Tuning a minibinder against a winged helix-turn-helix protein

A tryptophan on one of the target's helices is the landmark of this site, its broad indole ring flanked by a valine and an arginine. Elsewhere in the site lies a patch of leucines. The target is a winged helix-turn-helix domain-containing protein from Burkholderiaceae, possibly just one domain of it, and the binder has 83 residues.

Target sequence: MHRPNDDLPTVARRLTAGKKLLDGVAAAEVAKQMGMAKTTVERYRKLLEQGGLEALRNMSVGGRHSALALADLDWLAEALRASPRDYGFDADGWSNARMRELISRQFGISYSRVYVWQLATRLGVSYRLGRNAH

Starting binder: SGLSPEDFEEIEREMLEIIFSAKDKEEAKRKFRELLERFSKKISPLLSNQLVQGGVTLYDMFKAGESKEEVVELLKEYLAELQ

Backbone model:
Amino acid sequence: MHRPNDDLPTVARRLTAGKKLLDGVAAAEVAKQMGMAKTTVERYRKLLEQGGLEALRNMSVGGRHSALALADLDWLAEALRASPRDYGFDADGWSNARMRELISRQFGISYSRVYVWQLATRLGVSYRLGRNAH
Amino acid sequence: SGLSPEDFEEIEREMLEIIFSAKDKEEAKRKFRELLERFSKKISPLLSNQLVQGGVTLYDMFKAGESKEEVVELLKEYLAELQ
Repeated sequence: MHRPNDDLPTVARRLTAGKKLLDGVAAAEVAKQMGMAKTTVERYRKLLEQGGLEALRNMSVGGRHSALALADLDWLAEALRASPRDYGFDADGWSNARMRELISRQFGISYSRVYVWQLATRLGVSYRLGRNAH
Repeated sequence: SGLSPEDFEEIEREMLEIIFSAKDKEEAKRKFRELLERFSKKISPLLSNQLVQGGVTLYDMFKAGESKEEVVELLKEYLAELQ
């Protein structure tokens, strides 16, 4: 799967470091191999634990901070509890695709379909996303 | 060490069997952990947890109405990122 942000040198370095961590390379050794501060690699490890490579990919994009802050997550959860029509969708139900589009439009972030579902689950609103959603 | 292409193919096949056959989420989760325990000498705990979380997510999406074809595609994409 190729995403445009993966071509950015900073994102590419983060993903390389993340894959080494997933392979079991110790954070100190990753730091040495990649020419990174150990504290940076440890932050990457925490992001991997929270949301895998997707979270690491999106922590900083093009010089912007793209990770969702707590206020952004609250906003998103409230949006998913409301009607998609209140957010400009011509539909009565949310879906993975509509949630993904909402995030892209509001925050400029392109998450994978799996990660959108994981995020909705953490926010307690995944019940809004299925084909059988109410 | 690490996972060979053959290992990823086995994991993909076994995860799909679990997703499509598990009676509930707790059974799916237990079976994913049992599967990945068989690879514990080849994968980090971090990678193992990501694979379990991906499997559970795809199980939930399947039970919420995603087609089998879409679940297969999503699992392939998920595993490909980890290679």

The structures and binding effects described here may be plausible, but all are computed and none is measured.

At the start, the binder's third helix runs from the target's Leu21 and Leu22 to its Val114 and Trp117, while the fourth helix faces the target's Arg113 and Arg57. Every change is in the binder, and each mutant is built on and compared with the current lead, initially the starting design.

The first mutant is Gln50Val + Leu74Ala. Gln50 grazes the target's Leu22, Leu48 and Gly52, and Leu74 rests against its Arg113. The pair is predicted to improve binding and becomes the current lead. Both new residues keep the same partners, but binder Glu77 now meets target Ser112 and hydrogen-bonds to the Arg113 backbone, and binder Gly65 bonds to target Arg131. Valine may suit the leucine patch better, or alanine may let the fourth helix settle closer.

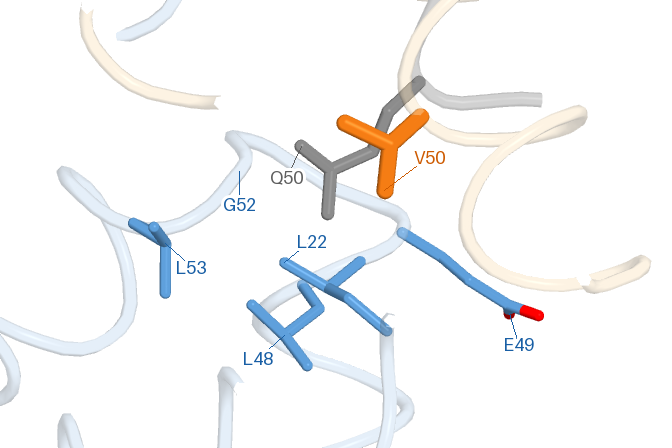
Gln50Val near target Leu22, Leu48 and Gly52, with the old side chain gray, the new one orange and target residues blue. In every panel, a dashed line is a polar contact in that particular model; a bond that most other predictions lack is treated as absent in the text.

In Gly65Gln + Glu77Ser + Tyr78Lys, the outgoing glycine has that backbone bond to Arg131, Glu77 holds target Arg113 by a salt bridge as well as its hydrogen bond, and Tyr78 lies against target Val114. This mutant is much less likely to bind, by the model. Gln65 merely leans on Arg131, Ser77 and Lys78 find no lasting partner, and binder Thr57 loses its hold on target Val114, Trp117 and Gln118. Giving up a charge pair and an aromatic contact together probably loosens this end of the interface.

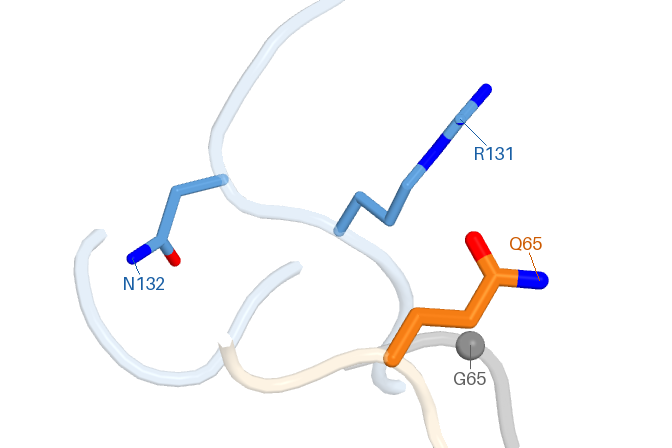
Gly65Gln beside target Arg131 and Asn132.

Leu58Arg + Glu70Asp alters a leucine touching target Val114 and a glutamate paired with target Arg113. The result is computed to be strongly unfavorable. Both contacts survive, yet binder Thr57 loses Val114 and Gln118, and binder Ala64 loses its backbone bond to target Arg131. A long, charged arginine beside a hydrophobic valine is a plausible cause, though the shorter acid could contribute.

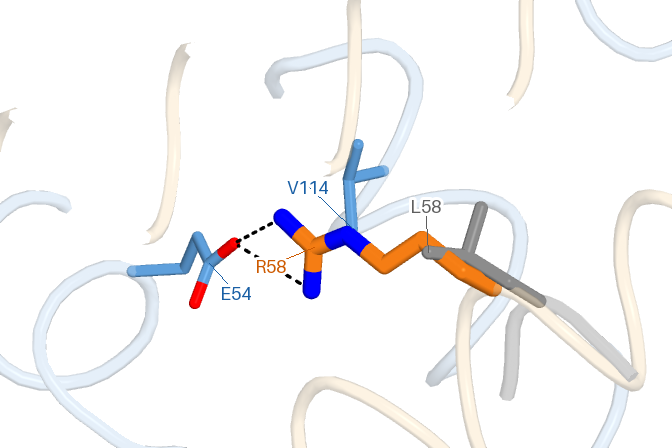
Leu58Arg with target Val114 and Glu54.

Next comes Leu46His + Glu81Gln. Leu46 nestles among the target's Leu21, Leu22, Leu48 and Glu49, while Glu81 touches target Leu53 and forms a salt bridge with Arg57. Predicted binding is about the same, so the current lead stays. His46 trades the leucines for contact with target Arg45 and a hydrogen bond to Glu49, which may compensate. Gln81 gives up the salt bridge, suggesting that it is dispensable.

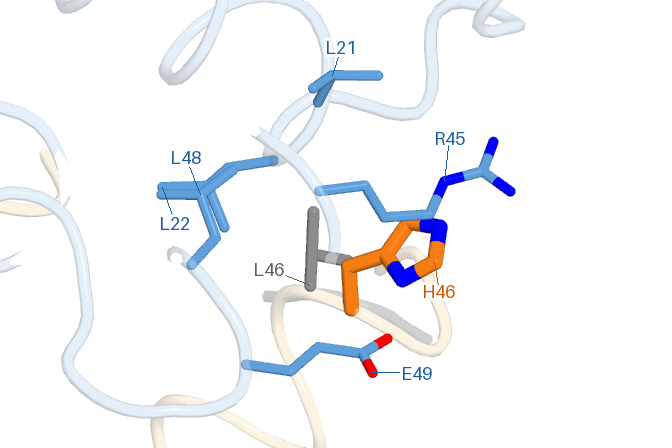
Leu46His among target Leu21, Leu22, Arg45, Leu48 and Glu49.

Gln53Leu + Glu73Asp replaces residues with only faint contacts, Gln53 with target Glu49 and Gln118, and Glu73 with target Arg113. The model makes this mutant more likely to bind, and it takes over as the current lead. The binder's new Leu53 lies against target Gly51, and binder Val50 closes on target Leu22, while Asp73 remains marginal. Glycine leaves its backbone exposed for a nonpolar side chain to cover, so the leucine may help, but its effect is not isolated.

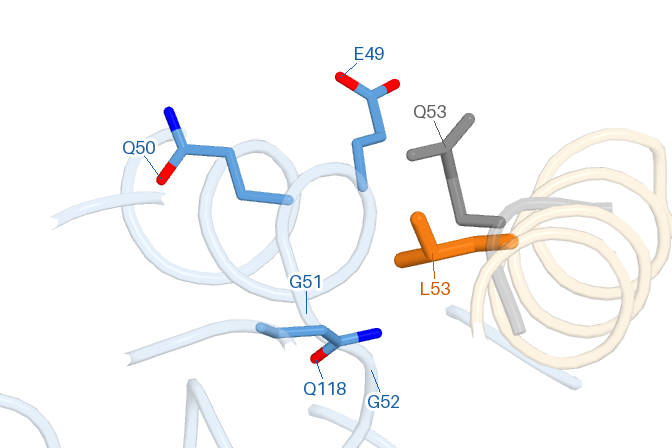
Gln53Leu near target Glu49, Gln50, Gly51 and Gly52.

With Leu46Val + Glu66Thr, the leucine being replaced touches target Leu21, Leu22, Arg45, Leu48 and Glu49, and the loop glutamate brushes target Asn96. The pair is computed to be roughly neutral and is not kept. Val46 no longer reaches Leu48 or Glu49, Thr66 skims target Trp117, and binder Glu70 loses its salt bridge. A new hydrogen bond from binder Asn49 to target Glu49 may offset the losses.

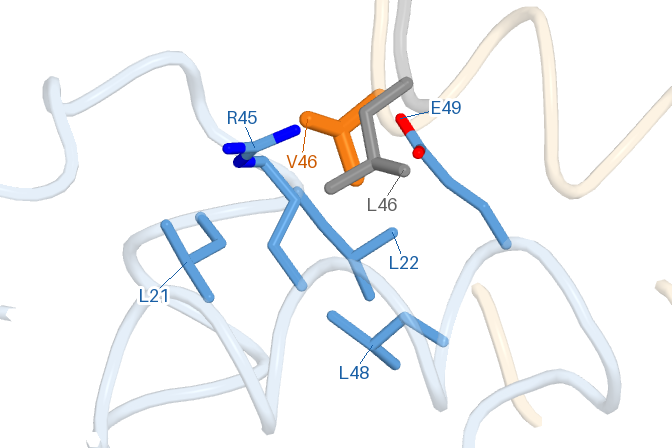
Leu46Val facing target Leu21, Leu22 and Arg45.

Leu46Gln + Leu53Ala removes the binder's leucines from that same patch and from target Gly51. This is predicted to impair binding. Gln46 hydrogen-bonds to the backbone of target Arg45 but lets go of Leu48 and Glu49, and Ala53 falls short of Gly51. One polar bond apparently cannot repay the nonpolar coverage lost at both positions.

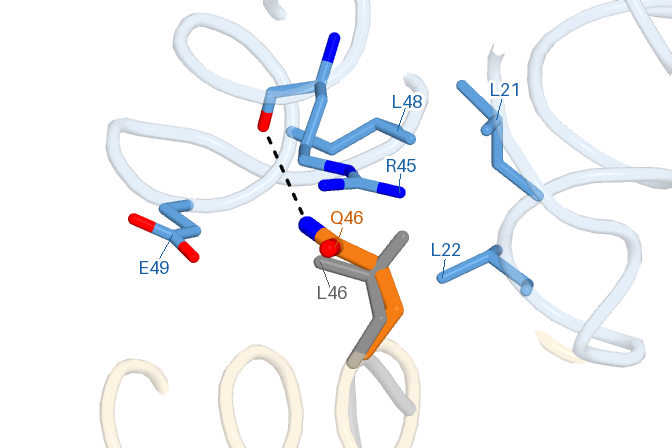
Leu46Gln beside target Leu21, Leu22 and Arg45.

Leu46Ile + Met61Tyr pairs another substitution in the leucine patch with one at Met61, which spans target Arg113 and Trp117. By the model, the mutant is less likely to bind. Ile46 retains only target Leu21 and Arg45, and Tyr61 keeps Trp117 but swaps Arg113 for Asn96. Isoleucine branches close to the backbone and tyrosine has a rigid ring, so either may follow the surface less well than its predecessor.

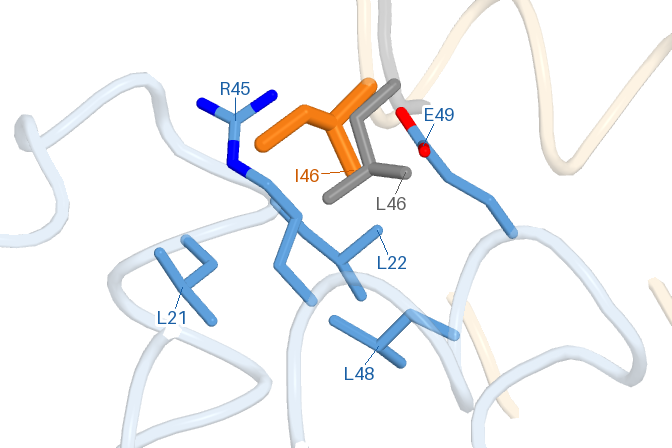
Leu46Ile with target Leu21, Leu22, Arg45 and Leu48.

In Ser4Thr + Asp60Glu, the serine has no regular target partner and the aspartate sits against target Trp117. The computed effect is negligible, and the current lead stands. Thr4 also stays clear of the target and Glu60 still meets the tryptophan, as one might expect of such conservative swaps.

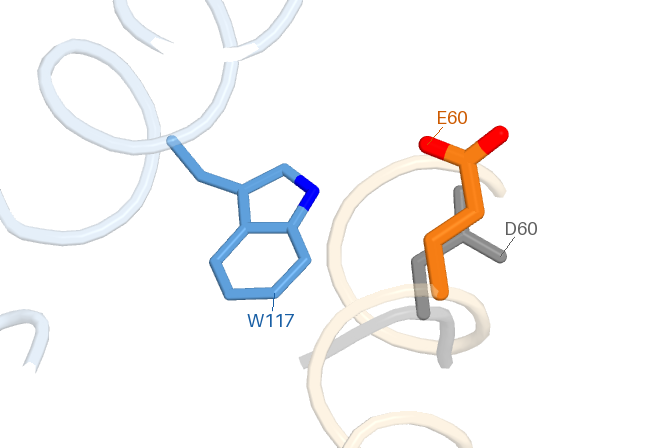
Asp60Glu next to target Trp117.

Leu58Tyr + Met61Val + Tyr78Ile reworks the residues around target Val114, which Leu58 and Tyr78 both touch, while Met61 contacts target Arg113 and Trp117. A large impairment of binding is predicted. Tyr58 keeps Val114, but Val61 reaches only Trp117, Ile78 comes away from the target, and binder Thr57 loses Val114. The cluster seems to need a particular shape as well as hydrophobicity.

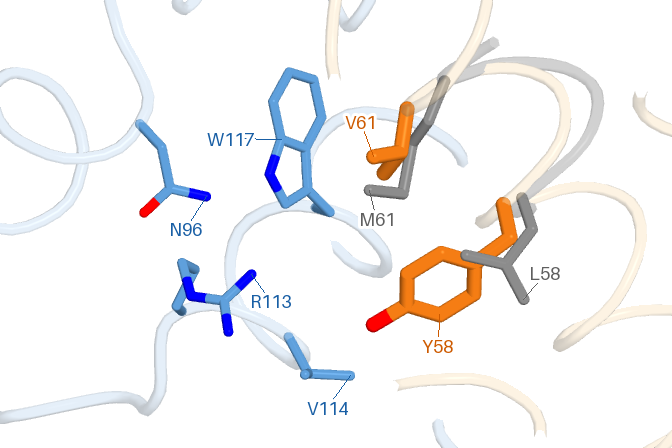
Met61Val and Leu58Tyr with target Arg113, Val114 and Trp117.

Leu53Ala + Asp73Ile changes the binder leucine covering target Gly51 and the aspartate at the fringe of target Arg113. The mutant is about as likely to bind as the current lead, by the model, and is set aside. Ala53 again leaves Gly51, and binder Val50 slips from target Leu22 and Gly52, but Ile73 makes fuller contact with Arg113. A gain may be cancelling a loss, or position 53 may simply matter little.

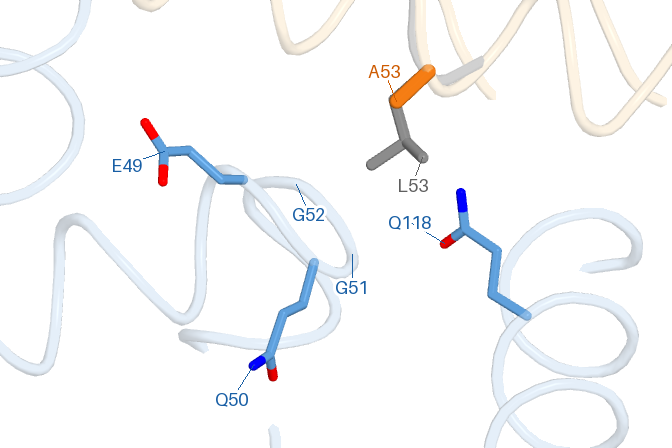
Leu53Ala near target Glu49, Gly51 and Gln118.

Leu46Ile + Ala74Thr again replaces the leucine in the target's leucine patch, this time along with the alanine against target Arg113. The combination is computed to be unfavorable. Ile46 misses target Leu22 and Glu49. Thr74 gains a hydrogen bond to Arg113, but binder Glu77 loses both Ser112 and its bond to the Arg113 backbone. Those contacts appeared when Ala74 came in, which suggests that they depend on a small residue there.

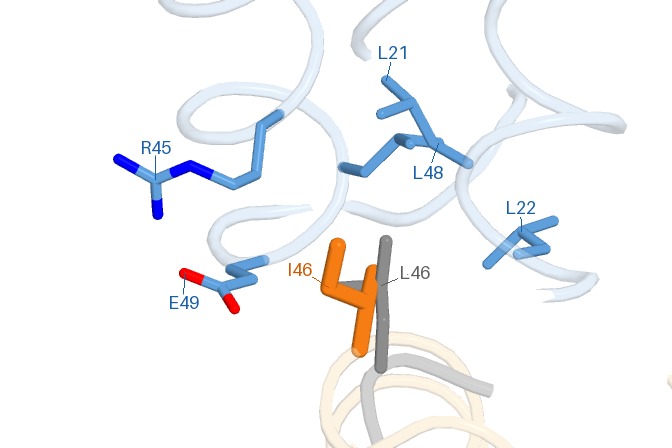
Leu46Ile against target Leu21, Arg45 and Leu48.

Leu46Phe + Met61Arg alters both ends of the third helix, where Leu46 meets the target's leucines and Met61 its Arg113 and Trp117. Binding is predicted to be severely impaired. The model cannot place the binder reliably, so there are no contacts to interpret. Crowding by phenylalanine and repulsion between the new arginine and target Arg113 are only guesses.

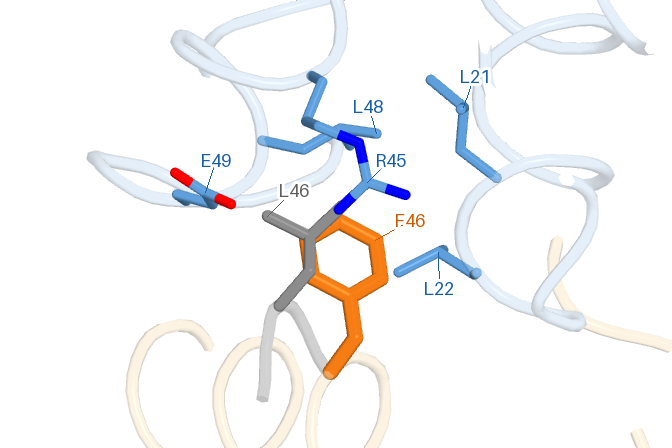
Leu46Phe with target Leu21, Leu22, Arg45, Leu48 and Glu49.

Met61Glu + Glu77Lys changes two partners of target Arg113. Met61 also touches Trp117, and Glu77, besides its salt bridge and hydrogen bond, touches target Met1 and Ser112. The model rates this mutant far less likely to bind. Glu61 contacts target Asn96 and Arg113 but abandons the tryptophan, and Lys77 has no stable partner. Uncovering the indole and putting a positive charge near the arginine are both likely costs.

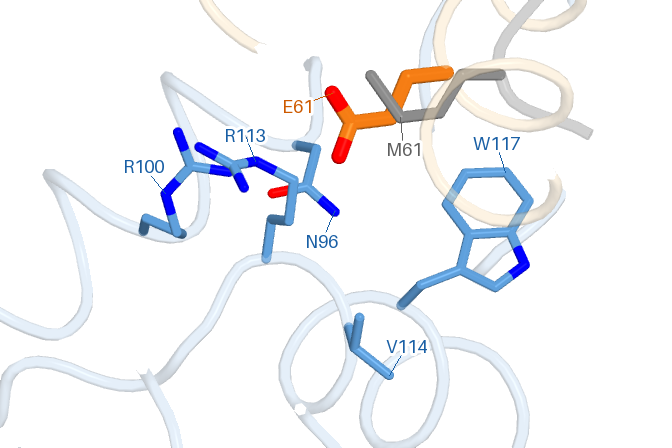
Met61Glu among target Asn96, Arg100, Arg113 and Trp117.

In Asp60Asn + Glu70Lys + Leu82Thr, the original residues respectively touch target Trp117, form a salt bridge with target Arg113, and rest on target Leu53. The set is computed to be highly unfavorable. Asn60 keeps its contact, while Lys70 and Thr82 hardly reach their partners. Since the Glu70 bridge vanished harmlessly in an earlier prediction, the trouble may be the added positive charge or the lost leucine contact.

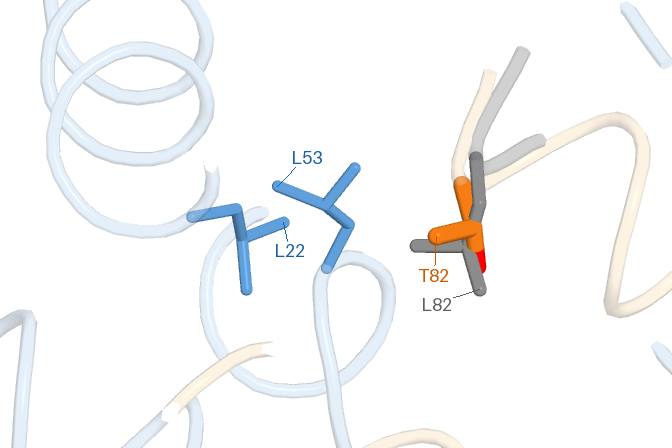
Leu82Thr near target Leu22 and Leu53.

Now take Thr57Trp + Glu81Tyr. Thr57 fits against target Val114 and Trp117 and hydrogen-bonds to Gln118. Glu81 touches target Leu53 and pairs with Arg57, but also sits near the like-charged Glu54. These changes are predicted to impair binding greatly. Trp57 keeps the threonine's neighbors without the hydrogen bond, and Tyr81 contacts only Glu54. The contacts do not fully explain so large a drop, though a bulky indole may wedge the helices apart.

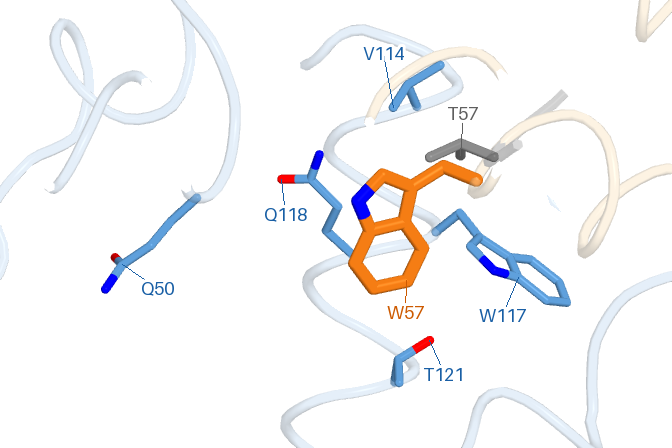
Thr57Trp beside target Val114, Trp117 and Gln118.

Phe32Leu + Leu58Val + Glu81Met involves a phenylalanine with no consistent target contact, the leucine on target Val114, and the same glutamate between target Glu54 and Arg57. This combination is computed to be favorable and becomes the current lead. Leu32 remains off the interface, Val58 just grazes Val114, and Met81 lightly touches target Leu53, Glu54, Arg57 and Ser112. Binder Thr57 even loses its hydrogen bond, so added contacts do not explain the gain. Relief of repulsion from Glu54 is possible, but glutamine and tyrosine also removed that charge, in mutants that did not improve.

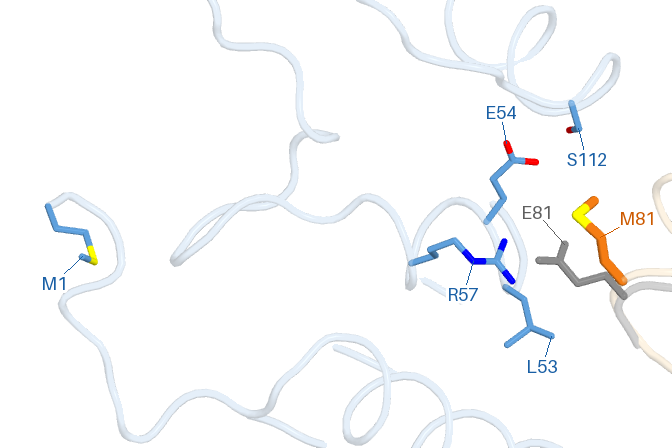
Glu81Met with target Leu53, Glu54, Arg57 and Ser112.

That mutant is the best design overall, carrying Phe32Leu + Gln50Val + Gln53Leu + Leu58Val + Glu73Asp + Leu74Ala + Glu81Met. By the model, it is far more likely to bind than the start, and its interface is predicted with confidence.

Final binder: SGLSPEDFEEIEREMLEIIFSAKDKEEAKRKLRELLERFSKKISPLLSNVLVLGGVTVYDMFKAGESKEEVVDALKEYLAMLQ

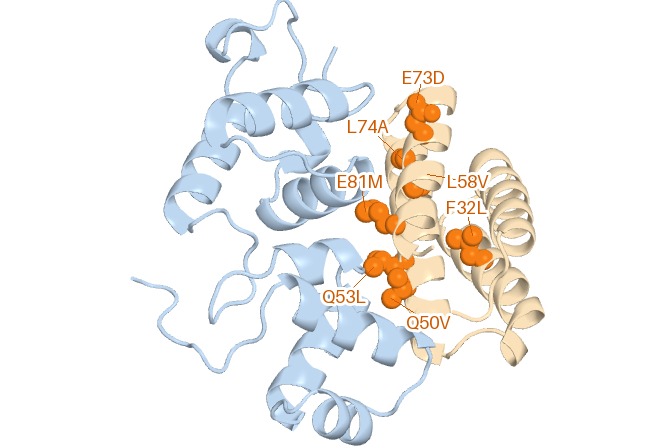
The final complex, with the target pale blue, the binder pale orange and side chains that differ from the start as orange spheres.

Because changes always came in groups, the preferences at single positions are inferences. At the target's Leu21, Leu22, Leu48 and Gly51, the predictions favor aliphatic coverage from binder Leu46, Leu47, Val50 and Leu53, with Leu82 on target Leu53. At position 46, histidine and valine appear tolerable, while isoleucine, glutamine and phenylalanine occur only in poorer mutants.

Around target Val114 and Trp117, they favor compact Thr57 and Ala64, flexible Met61, aromatic Tyr78 and a modest aliphatic residue at 58. For target Arg113, they favor acids at binder positions 70 and 77 with a small alanine at 74, whereas position 81 can do without its charge. What they suggest avoiding is extra bulk at 57 or 58, replacing Met61, and positive charge facing Arg113.